Mutations at the interface of an antibody Fv with an SseB domain protein

The target was an SseB protein N-terminal domain-containing protein with the sequence: MTDLAPQTPIETLLKAAMDGAVPIRAFMEAFVASEVVLLTGSLVTPDGSGFDPLLFDKQGTLHVAVFTDPSRVGTYSQQAEHQIRWLMLDVLRRVPGGYGVVINPGTPLGFEISPSGVGEILKDFAQG

The starting antibody Fv had the sequence: VH: EVQLVESGGGLVKPGGSLRLSCAASGFTFRDSDMHWVRQAPGKGLEWVSSISAWGGFAYYADSVKGRFTISRDNSGNSLFLQMNSLRVEDTAVYYCAREQPIAVRKGPVEANNNWGQGTLVTVSS VL: QSVLTQTPSASGTPGQRVTISCSGSRSNLGLDHAYWFQQFPGAAPQLLIYRSDKRRSGVPARFSGSKSDTSASLAISGLRSEDEAHYYCAADGDFGPAWVFGGGTKVTVL

Modelled complex:
């Protein structure tokens, strides 16, 4: 069972945004600058090859799974060979076209970003 | 066999309240995102609210935010919608629906999407 | 203002091909997959097409979906009387598991 309470600053901001206490844009700005945990089938090499993240299929739309903290990974660790930490903006730049992102899948701190949502984030925050 | 059975609809005056229930069976309820979608008489489908798996965060259409509260009871395989401050424009058939995100290493799988038969809410003076 | 726009009706005789369009924008169908739901009178909607062009198990091959640029289409070839229904396109909302529906198209078999 995943803990409902936020355990990190970014999780606190996520919950505040979900509760309507802060704008979702404020969360997104902080989130893209934060590090996330990825589960992957291979280690990403310095040239960027080997990106093989755990995915979630939702009615045919694939989503890259990211976790705000290692404590959110749960039993999904059994489905991938590696757990790595990566800057979320760099993850977003590697998300294939037509893929979304899911944060903390299957938990009360879960948040889903559609492929169009990824596009909006990259347009708004992809500076350099 | 997947089943979603809505109940709790009825006639209510503007400003009143109703609580809808959706009883689920035939799938692992805690692993599914759950939704309420409504359809006013003679009109199209309108998404109302969703709640993520495991008793997760609730999401609302702007038209109902602040008035409706979605919730789930994973031990009782039930989804709920508490509707307060009802307005005439809330008159509709309310459907319970589910979808299940599935962890995969590659490629899409068959879609898991199921709907109940709906319960009618009529808001009228 | 509608996010996904469908023509309100379409018709054909048995055996004809009927095409239903769903117009969006670069910010939704330009990036997102389209979904199609079928709804018979008095019944709940049922998912027909997912991932823009994949038929759900049990959906006849005469139904086909496609997406190009910012538009999606559902085609029914070899129209049959049992295809008379309302058809709704849908897409995911940008954030959270929100859904966006088109206004629906009533298909009439003459």
């Amino acid at each position: 069972m995943t803990d409902l309470a936020p355990q990190t600053p970014i999780e606190t901001l996520l919950k505040a945004a979900m509760d309507g206490a802060v704008p979702i844009r404020a969360f997104m700005e902080a989130f893209v600058a934060s590090e996330v945990v990825l589960l992957t089938g291979s280690l990403v090499t310095p040239d960027g090859s080997g990106f093989d993240p755990l995915l979630f299929d939702k009615q045919g739309t694939l989503h890259v799974a990211v976790f705000t903290d290692p404590s959110r990974v749960g039993t999904y660790s059994q489905q991938a060979e590696h757990q790595i930490r990566w800057l979320m903006l760099d993850v977003l730049r590697r998300v294939p076209g037509g893929y979304g992102v899911v944060i903390n899948p299957g938990t009360p701190l879960g948040f889903e970003i559609s492929p169009s949502g990824v596009g909006e984030i990259l347009k708004d925050f992809a500076q350099g | 066999e997947v089943q979603l059975v809505e109940s709790g609809g009825g006639l209510v005056k503007p400003g009143g309240s109703l609580r809808l229930s959706c009883a689920a069976s035939g799938f692992t309820f805690r692993d599914s995102d759950m939704h309420w979608v409504r359809q006013a008489p003679g009109k199209g489908l309108e998404w109302v609210s969703s709640i993520s798996a495991w008793g997760g965060f609730a999401y609302y259409a702007d038209s109902v935010k602040g008035r409706f509260t979605i919730s789930r009871d994973n031990s009782g395989n039930s989804l709920f919608l508490q509707m307060n401050s009802l307005r005439v424009e809330d008159t509709a058939v309310y459907y319970c629906a589910r979808e299940q995100p599935i962890a995969v290493r590659k490629g899409p799988v068959e879609a898991n999407n199921n709907w109940g038969q709906g319960t009618l809410v009529t808001v009228s003076s | 203002q509608s996010v996904l726009t469908q023509t309100p009706s379409a018709s054909g005789t048995p055996g004809q091909r009927v095409t239903i369009s769903c117009s969006g924008s670069r910010s939704n169908l330009g990036l997102d997959h389209a979904y199609w739901f079928q709804q018979f009178p008095g019944a709940a909607p049922q998912l027909l097409i997912y991932r823009s062009d994949k038929r759900r198990s049990g959906v006849p091959a005469r139904f086909s979906g496609s997406k190009s640029d910012t538009s999606a289409s559902l085609a029914i070839s070899g129209l049959r009387s049992e295809d008379e229904a309302h058809y709704y396109c849908a897409a995911d909302g940008d954030f959270g598991p929100a859904w966006v529906f088109g206004g629906g198209t009533k298909v009439t078999v003459l």

The site centred on a target strand and turn from Leu55 to Leu62, gripped by CDR-H3, and the stretch from Phe111 to Ile121, met by CDR-L1 and CDR-L3. All structures and changes in binding were computed, not measured. Numbering is sequential along each chain; antibody residues are marked VH or VL, and unmarked residues belong to the target. Each variant was made from, and compared with, the best design so far, called the working design.

The first variant had isoleucine in place of VH Phe57, a CDR-H2 residue resting on Met18. It was flagged as probably indistinguishable from the starting design and was not kept. Isoleucine touched Met18 and also Phe111, suggesting that a hydrophobic side chain sufficed without a ring.

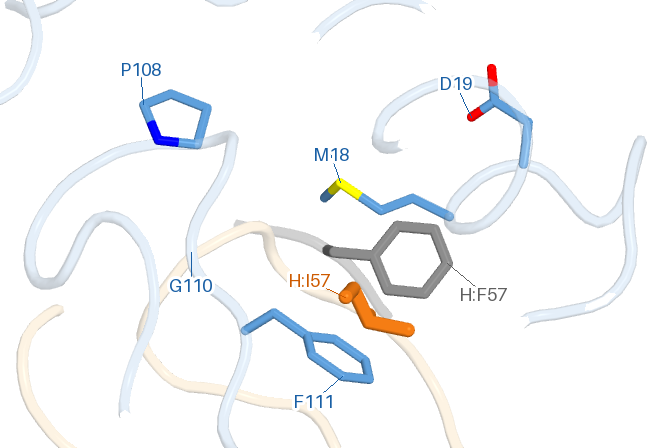
Isoleucine in place of VH Phe57 near Met18 and Phe111, with the old side chain gray, the new one orange and target residues blue. Each close-up shows one of several predicted models, with close polar atoms joined by dashes; a bond that most other predictions lack is treated as absent in the text.

In CDR-L3, threonine in place of VL Asp92 was combined with phenylalanine in place of VL Gly96. The aspartate had grazed Thr61 and Ser114, and the glycine had formed a backbone hydrogen bond with Glu112. The variant was predicted to bind far less strongly. No reliable pose emerged. A bulky ring may have disrupted the backbone pairing, although either mutation could have been responsible.

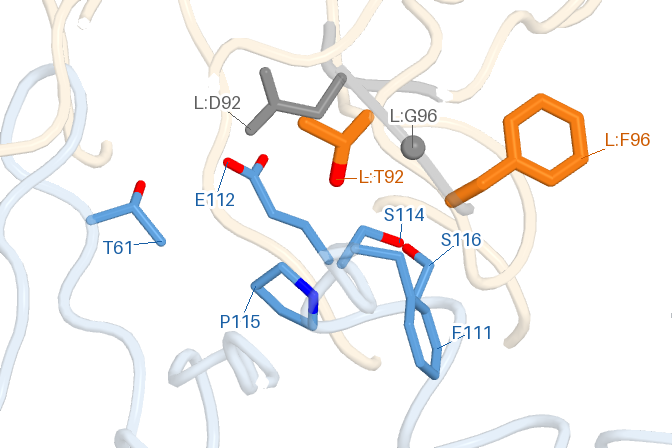
Threonine at VL 92 and phenylalanine at VL 96, with Thr61, Glu112 and Ser114.

Next came leucine in place of VH Ala111, which lay against Gln59 from CDR-H3. This variant probably bound the target much worse. The complex could not be modelled with confidence, perhaps because the space beside Gln59 was too small for leucine.

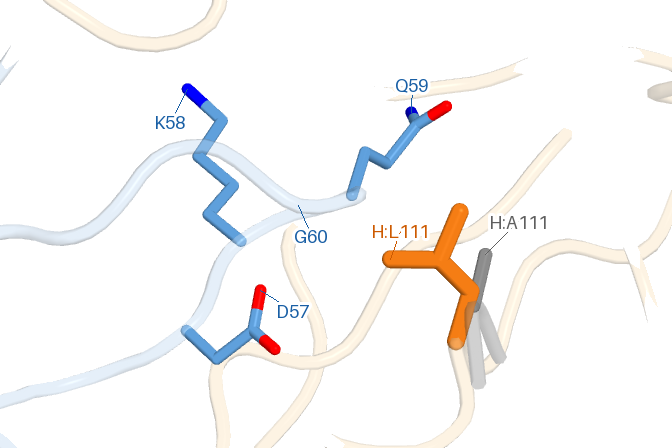
Leucine in place of VH Ala111, beside Lys58, Gln59 and Gly60.

Alanine in place of VL Asp32 was paired with phenylalanine in place of VL Tyr35. In CDR-L1, the aspartate had hydrogen-bonded to Ser116, while the tyrosine had touched Gln59 and hydrogen-bonded to Thr61. The pair was flagged as probably far looser than the working design. It gave no dependable pose. Both mutations removed hydrogen-bonding groups, a plausible cost, but their effects were not separated.

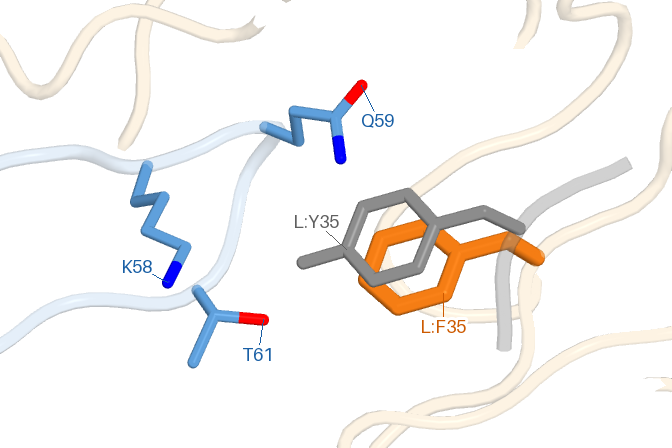
Phenylalanine in place of VL Tyr35, with Lys58, Gln59 and Thr61.

Serine in place of VL Phe95 altered a CDR-L3 residue seated among Met28, Phe111, Ile113, Gly117 and Ile121. The variant probably bound far less strongly. Its placement on the target was uncertain. A small polar side chain would be expected to leave this hydrophobic pocket unfilled.

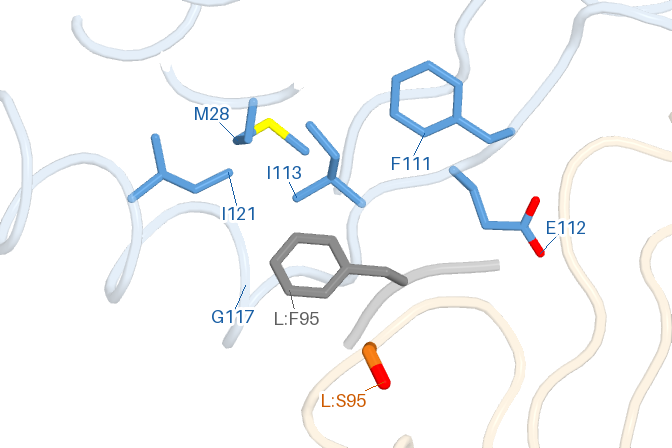
Serine in place of VL Phe95, amid Met28, Phe111, Ile113 and Ile121.

Leucine was then put in place of VH Pro101, which had touched Lys58. This variant probably bound the target better and became the working design. Leucine retained Lys58 and reached Phe56 and Glu112, while VH Trp54 gained contact with Val102 and VH Tyr59 left Phe111. The longer side chain likely covered more nonpolar surface, including the carbon stems of the charged residues.

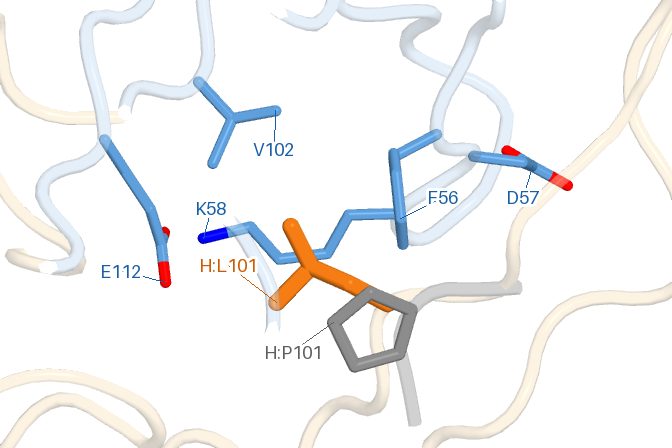
Leucine in place of VH Pro101, with Phe56, Lys58 and Glu112.

Leucine in place of VL His33 changed a CDR-L1 residue lying against Thr61. Predicted binding was indistinguishable from that of the working design, which was retained. Leucine made the same contact, so the polar ring of histidine appeared dispensable.

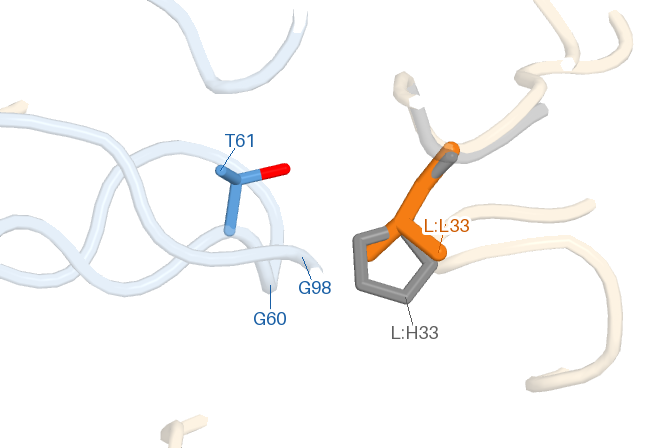
Leucine in place of VL His33, near Gly60 and Thr61.

Another variant had isoleucine in place of VH Leu101 and glycine in place of VL Asp94. The leucine had touched Phe56, Lys58 and Glu112. The aspartate had hydrogen-bonded to Ser114 through its backbone and to Ser116 through its side chain, contacted Gly117, and sat near the like charge of Glu120. The variant probably bound about as strongly and was set aside. Isoleucine lost Glu112, and glycine kept only a backbone bond to Ser114. Relief of charge repulsion may have offset these losses.

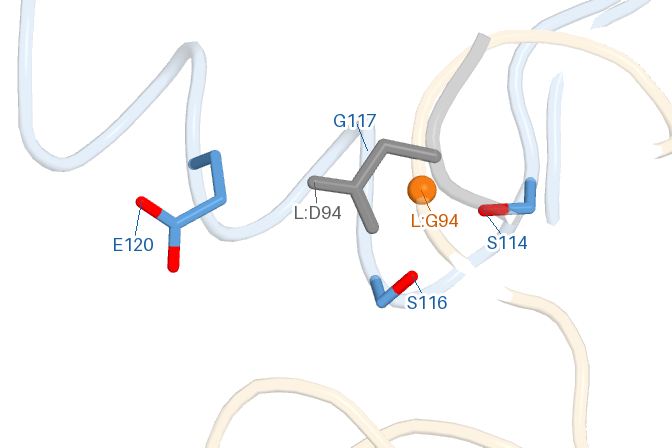
Glycine in place of VL Asp94, with Ser114, Ser116, Gly117 and Glu120.

The same two aspartates that flanked Ser116 were then changed together, with asparagine in place of VL Asp32 and leucine in place of VL Asp94. This variant probably bound the target better and became the working design. Asparagine kept the hydrogen bonding to Ser116 and extended it to Ser114. Leucine preserved the backbone bonds to Ser114 and lay against Ser116, Gly117 and Glu120, although VL Tyr35 lost its bond to Thr61. Shedding negative charge near Glu120 while still covering the surface may have helped, but neither mutation was tested alone.

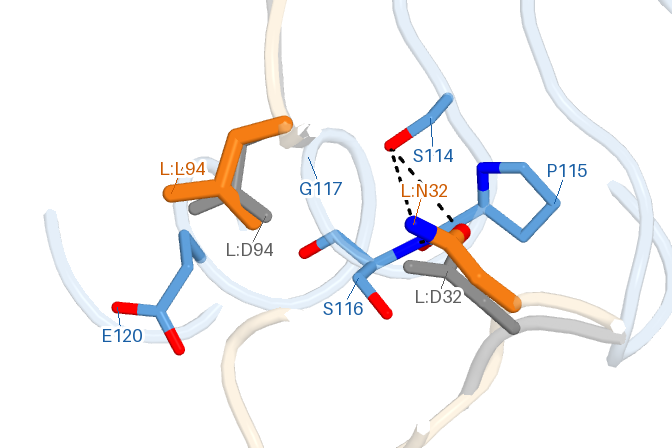
Asparagine at VL 32 and leucine at VL 94, with Ser114, Ser116, Gly117 and Glu120.

Valine in place of VH Ala111, beside Gln59, was combined with aspartate in place of VL Gly96, the backbone partner of Glu112. The pair was flagged as probably looser than the working design. Valine only brushed Gln59. Aspartate formed a salt bridge with Lys58 and a hydrogen bond with His63, but lost the backbone pairing and sat near the negative Glu112, and VL Asn32 lost its bond to Ser114. These costs, or the branched valine, may have outweighed the new bonds.

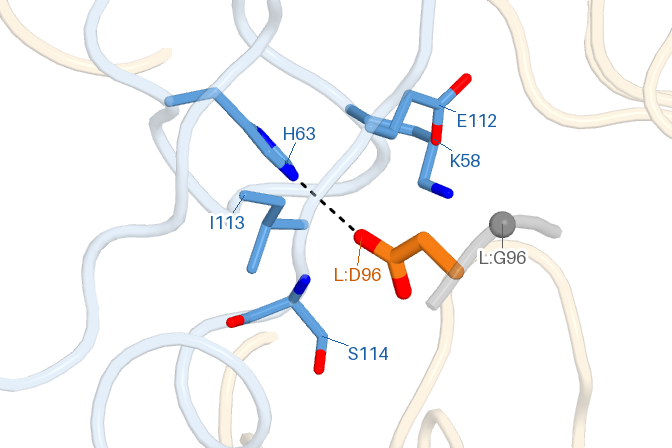
Aspartate in place of VL Gly96, with Lys58, His63, Glu112 and Ser114.

Histidine in place of VL Phe95, the pocket residue, came with arginine in place of VL Pro97, which had only skirted Lys58 and Glu112. The variant was predicted to bind far less strongly. Histidine lay outside the pocket, loosely near Ser114, Ser116 and Glu120, and arginine made no lasting contact. As with serine, polarity probably suited the pocket poorly, though losing proline could also have reshaped the loop.

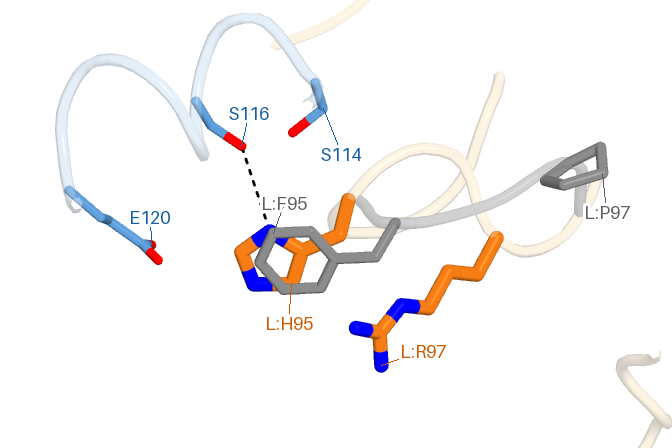
Histidine at VL 95 and arginine at VL 97 near Ser114, Ser116 and Glu120, with the old binder laid onto the new pose.

Lysine in place of VH Pro108 was paired with threonine in place of VL Arg51 in CDR-L2. Both original residues had touched Gly60, and the proline also Leu62. This variant probably bound the target worse. Lysine kept Gly60 but lost Leu62, and threonine scarcely reached the turn. Thinner coverage of this surface by either residue could explain the result.

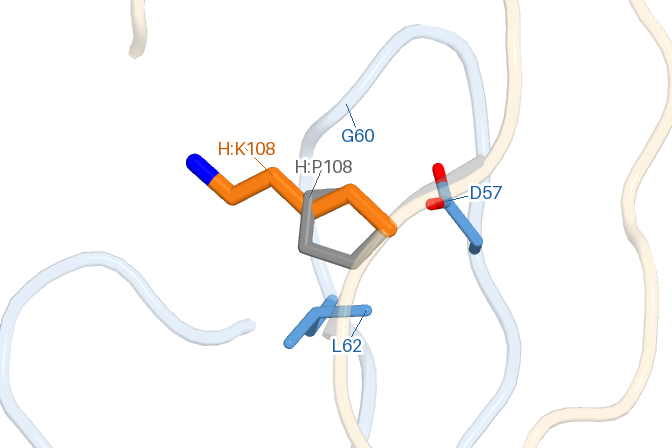
Lysine in place of VH Pro108, with Asp57, Gly60 and Leu62.

The next variant had tyrosine in place of VH Pro108, over Gly60 and Leu62, and proline in place of VH Ala111, against Gln59. It was flagged as probably tighter and became the working design. The new residues kept the same partners, and VL Tyr35 gained hydrogen bonds to Thr61 and the Gln59 backbone. The contacts did not fully explain the gain. Tyrosine may have covered the turn more broadly, or the compact proline may have stiffened CDR-H3.

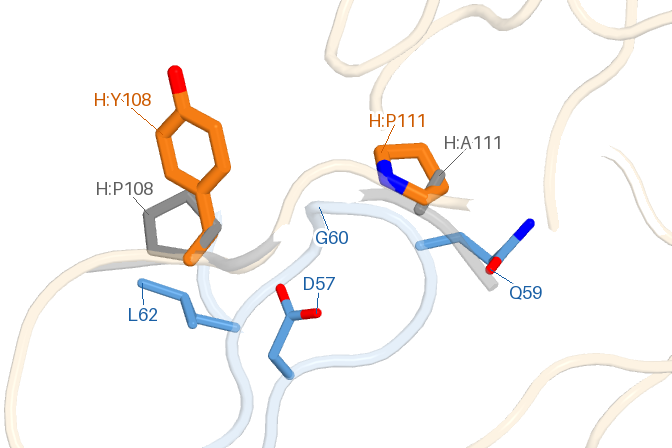
Tyrosine at VH 108 and proline at VH 111, with Gln59, Gly60 and Leu62.

Arginine in place of VH Lys106 was combined with tryptophan in place of VL Leu29. The original residues had made glancing contact with Asp52 and Ser116, respectively. The variant probably bound about as strongly and was not kept. Arginine found no steady partner and tryptophan still only grazed Ser116, so both positions appeared peripheral.

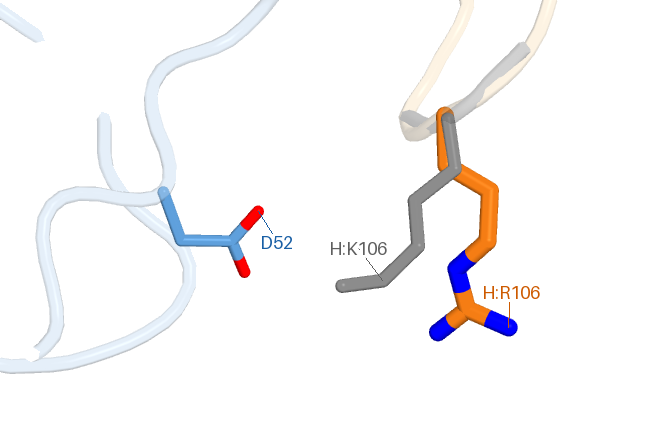
Arginine in place of VH Lys106, with Asp52.

Phenylalanine in place of VH Trp54 changed a CDR-H2 ring that touched Phe56, Val102, Pro105 and Gly106. The variant probably bound the target about equally and was not adopted. Phenylalanine touched only Gly106 and Thr107, suggesting that the wider reach of tryptophan contributed little.

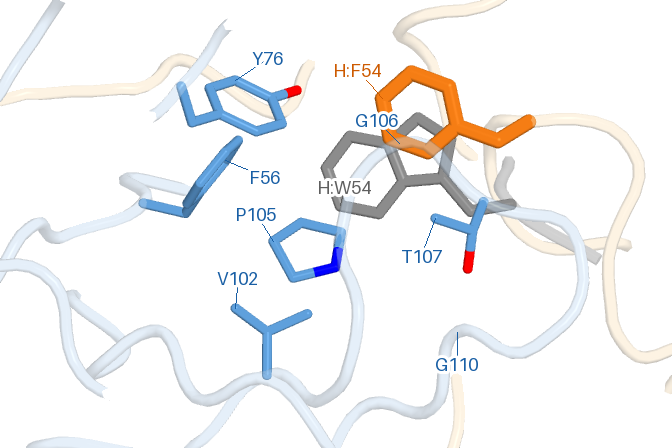
Phenylalanine in place of VH Trp54, with Phe56, Val102, Gly106 and Thr107.

Serine in place of VL Arg26 was paired with leucine in place of VL Phe95. The arginine had formed a salt bridge with Glu120 but lay near the positive Lys123, and the phenylalanine filled its pocket, which now included Ile24. Predicted binding was indistinguishable from that of the working design, which was retained. Serine made only faint contact, perhaps giving up attraction and repulsion together. Leucine lost Gly117 and Ile121 but kept Ile24, Met28, Phe111 and Ile113, suggesting that the pocket required hydrophobic bulk more than aromaticity.

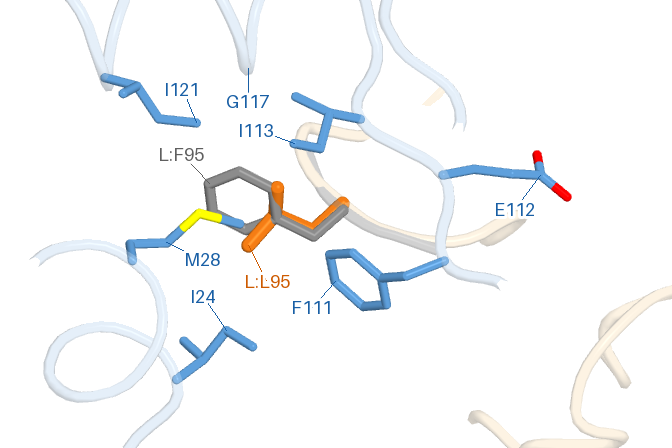
Leucine in place of VL Phe95, amid Ile24, Met28, Phe111 and Ile113.

The best design overall carried VH Leu101, VH Tyr108, VH Pro111, VL Asn32 and VL Leu94, and was predicted to bind far better than the starting Fv. Its sequence was: VH: EVQLVESGGGLVKPGGSLRLSCAASGFTFRDSDMHWVRQAPGKGLEWVSSISAWGGFAYYADSVKGRFTISRDNSGNSLFLQMNSLRVEDTAVYYCAREQLIAVRKGYVEPNNNWGQGTLVTVSS VL: QSVLTQTPSASGTPGQRVTISCSGSRSNLGLNHAYWFQQFPGAAPQLLIYRSDKRRSGVPARFSGSKSDTSASLAISGLRSEDEAHYYCAADGLFGPAWVFGGGTKVTVL

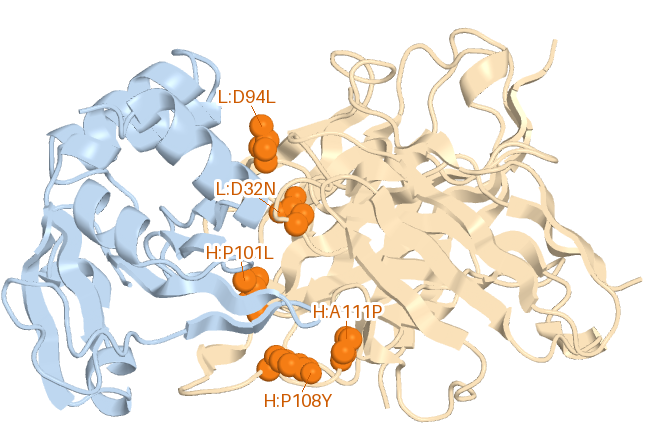
The final complex, with the target pale blue, the binder pale orange and side chains that differ from the start as orange spheres.

Overall, the predictions favored a large hydrophobic residue at VL 95 in the pocket around Met28, Phe111 and Ile113, and leucine at VH 101 over Lys58 and Glu112. Along Ser114 to Glu120, they favored a neutral hydrogen-bonding residue at VL 32 together with a nonpolar one at VL 94. At the Gln59 turn, they favored tyrosine at VH 108 together with compact proline at VH 111. Every improved design retained VL Gly96 against Glu112, the CDR-H3 backbone pairing with Leu55 and Asp57, and the salt bridges of VH Asp33 and VH Glu99 to Lys58 and of VH Arg105 to Asp52, although these last two sets of contacts were not tested directly. The predictions argued against a small polar residue at VL 95 and leucine at VH 111. Less certainly, because the mutations came in pairs, they also disfavored histidine at VL 95, bulk or negative charge at VL 96, stripping the polar groups from VL 32 and VL 35, and lysine at VH 108 with a short side chain at VL 51.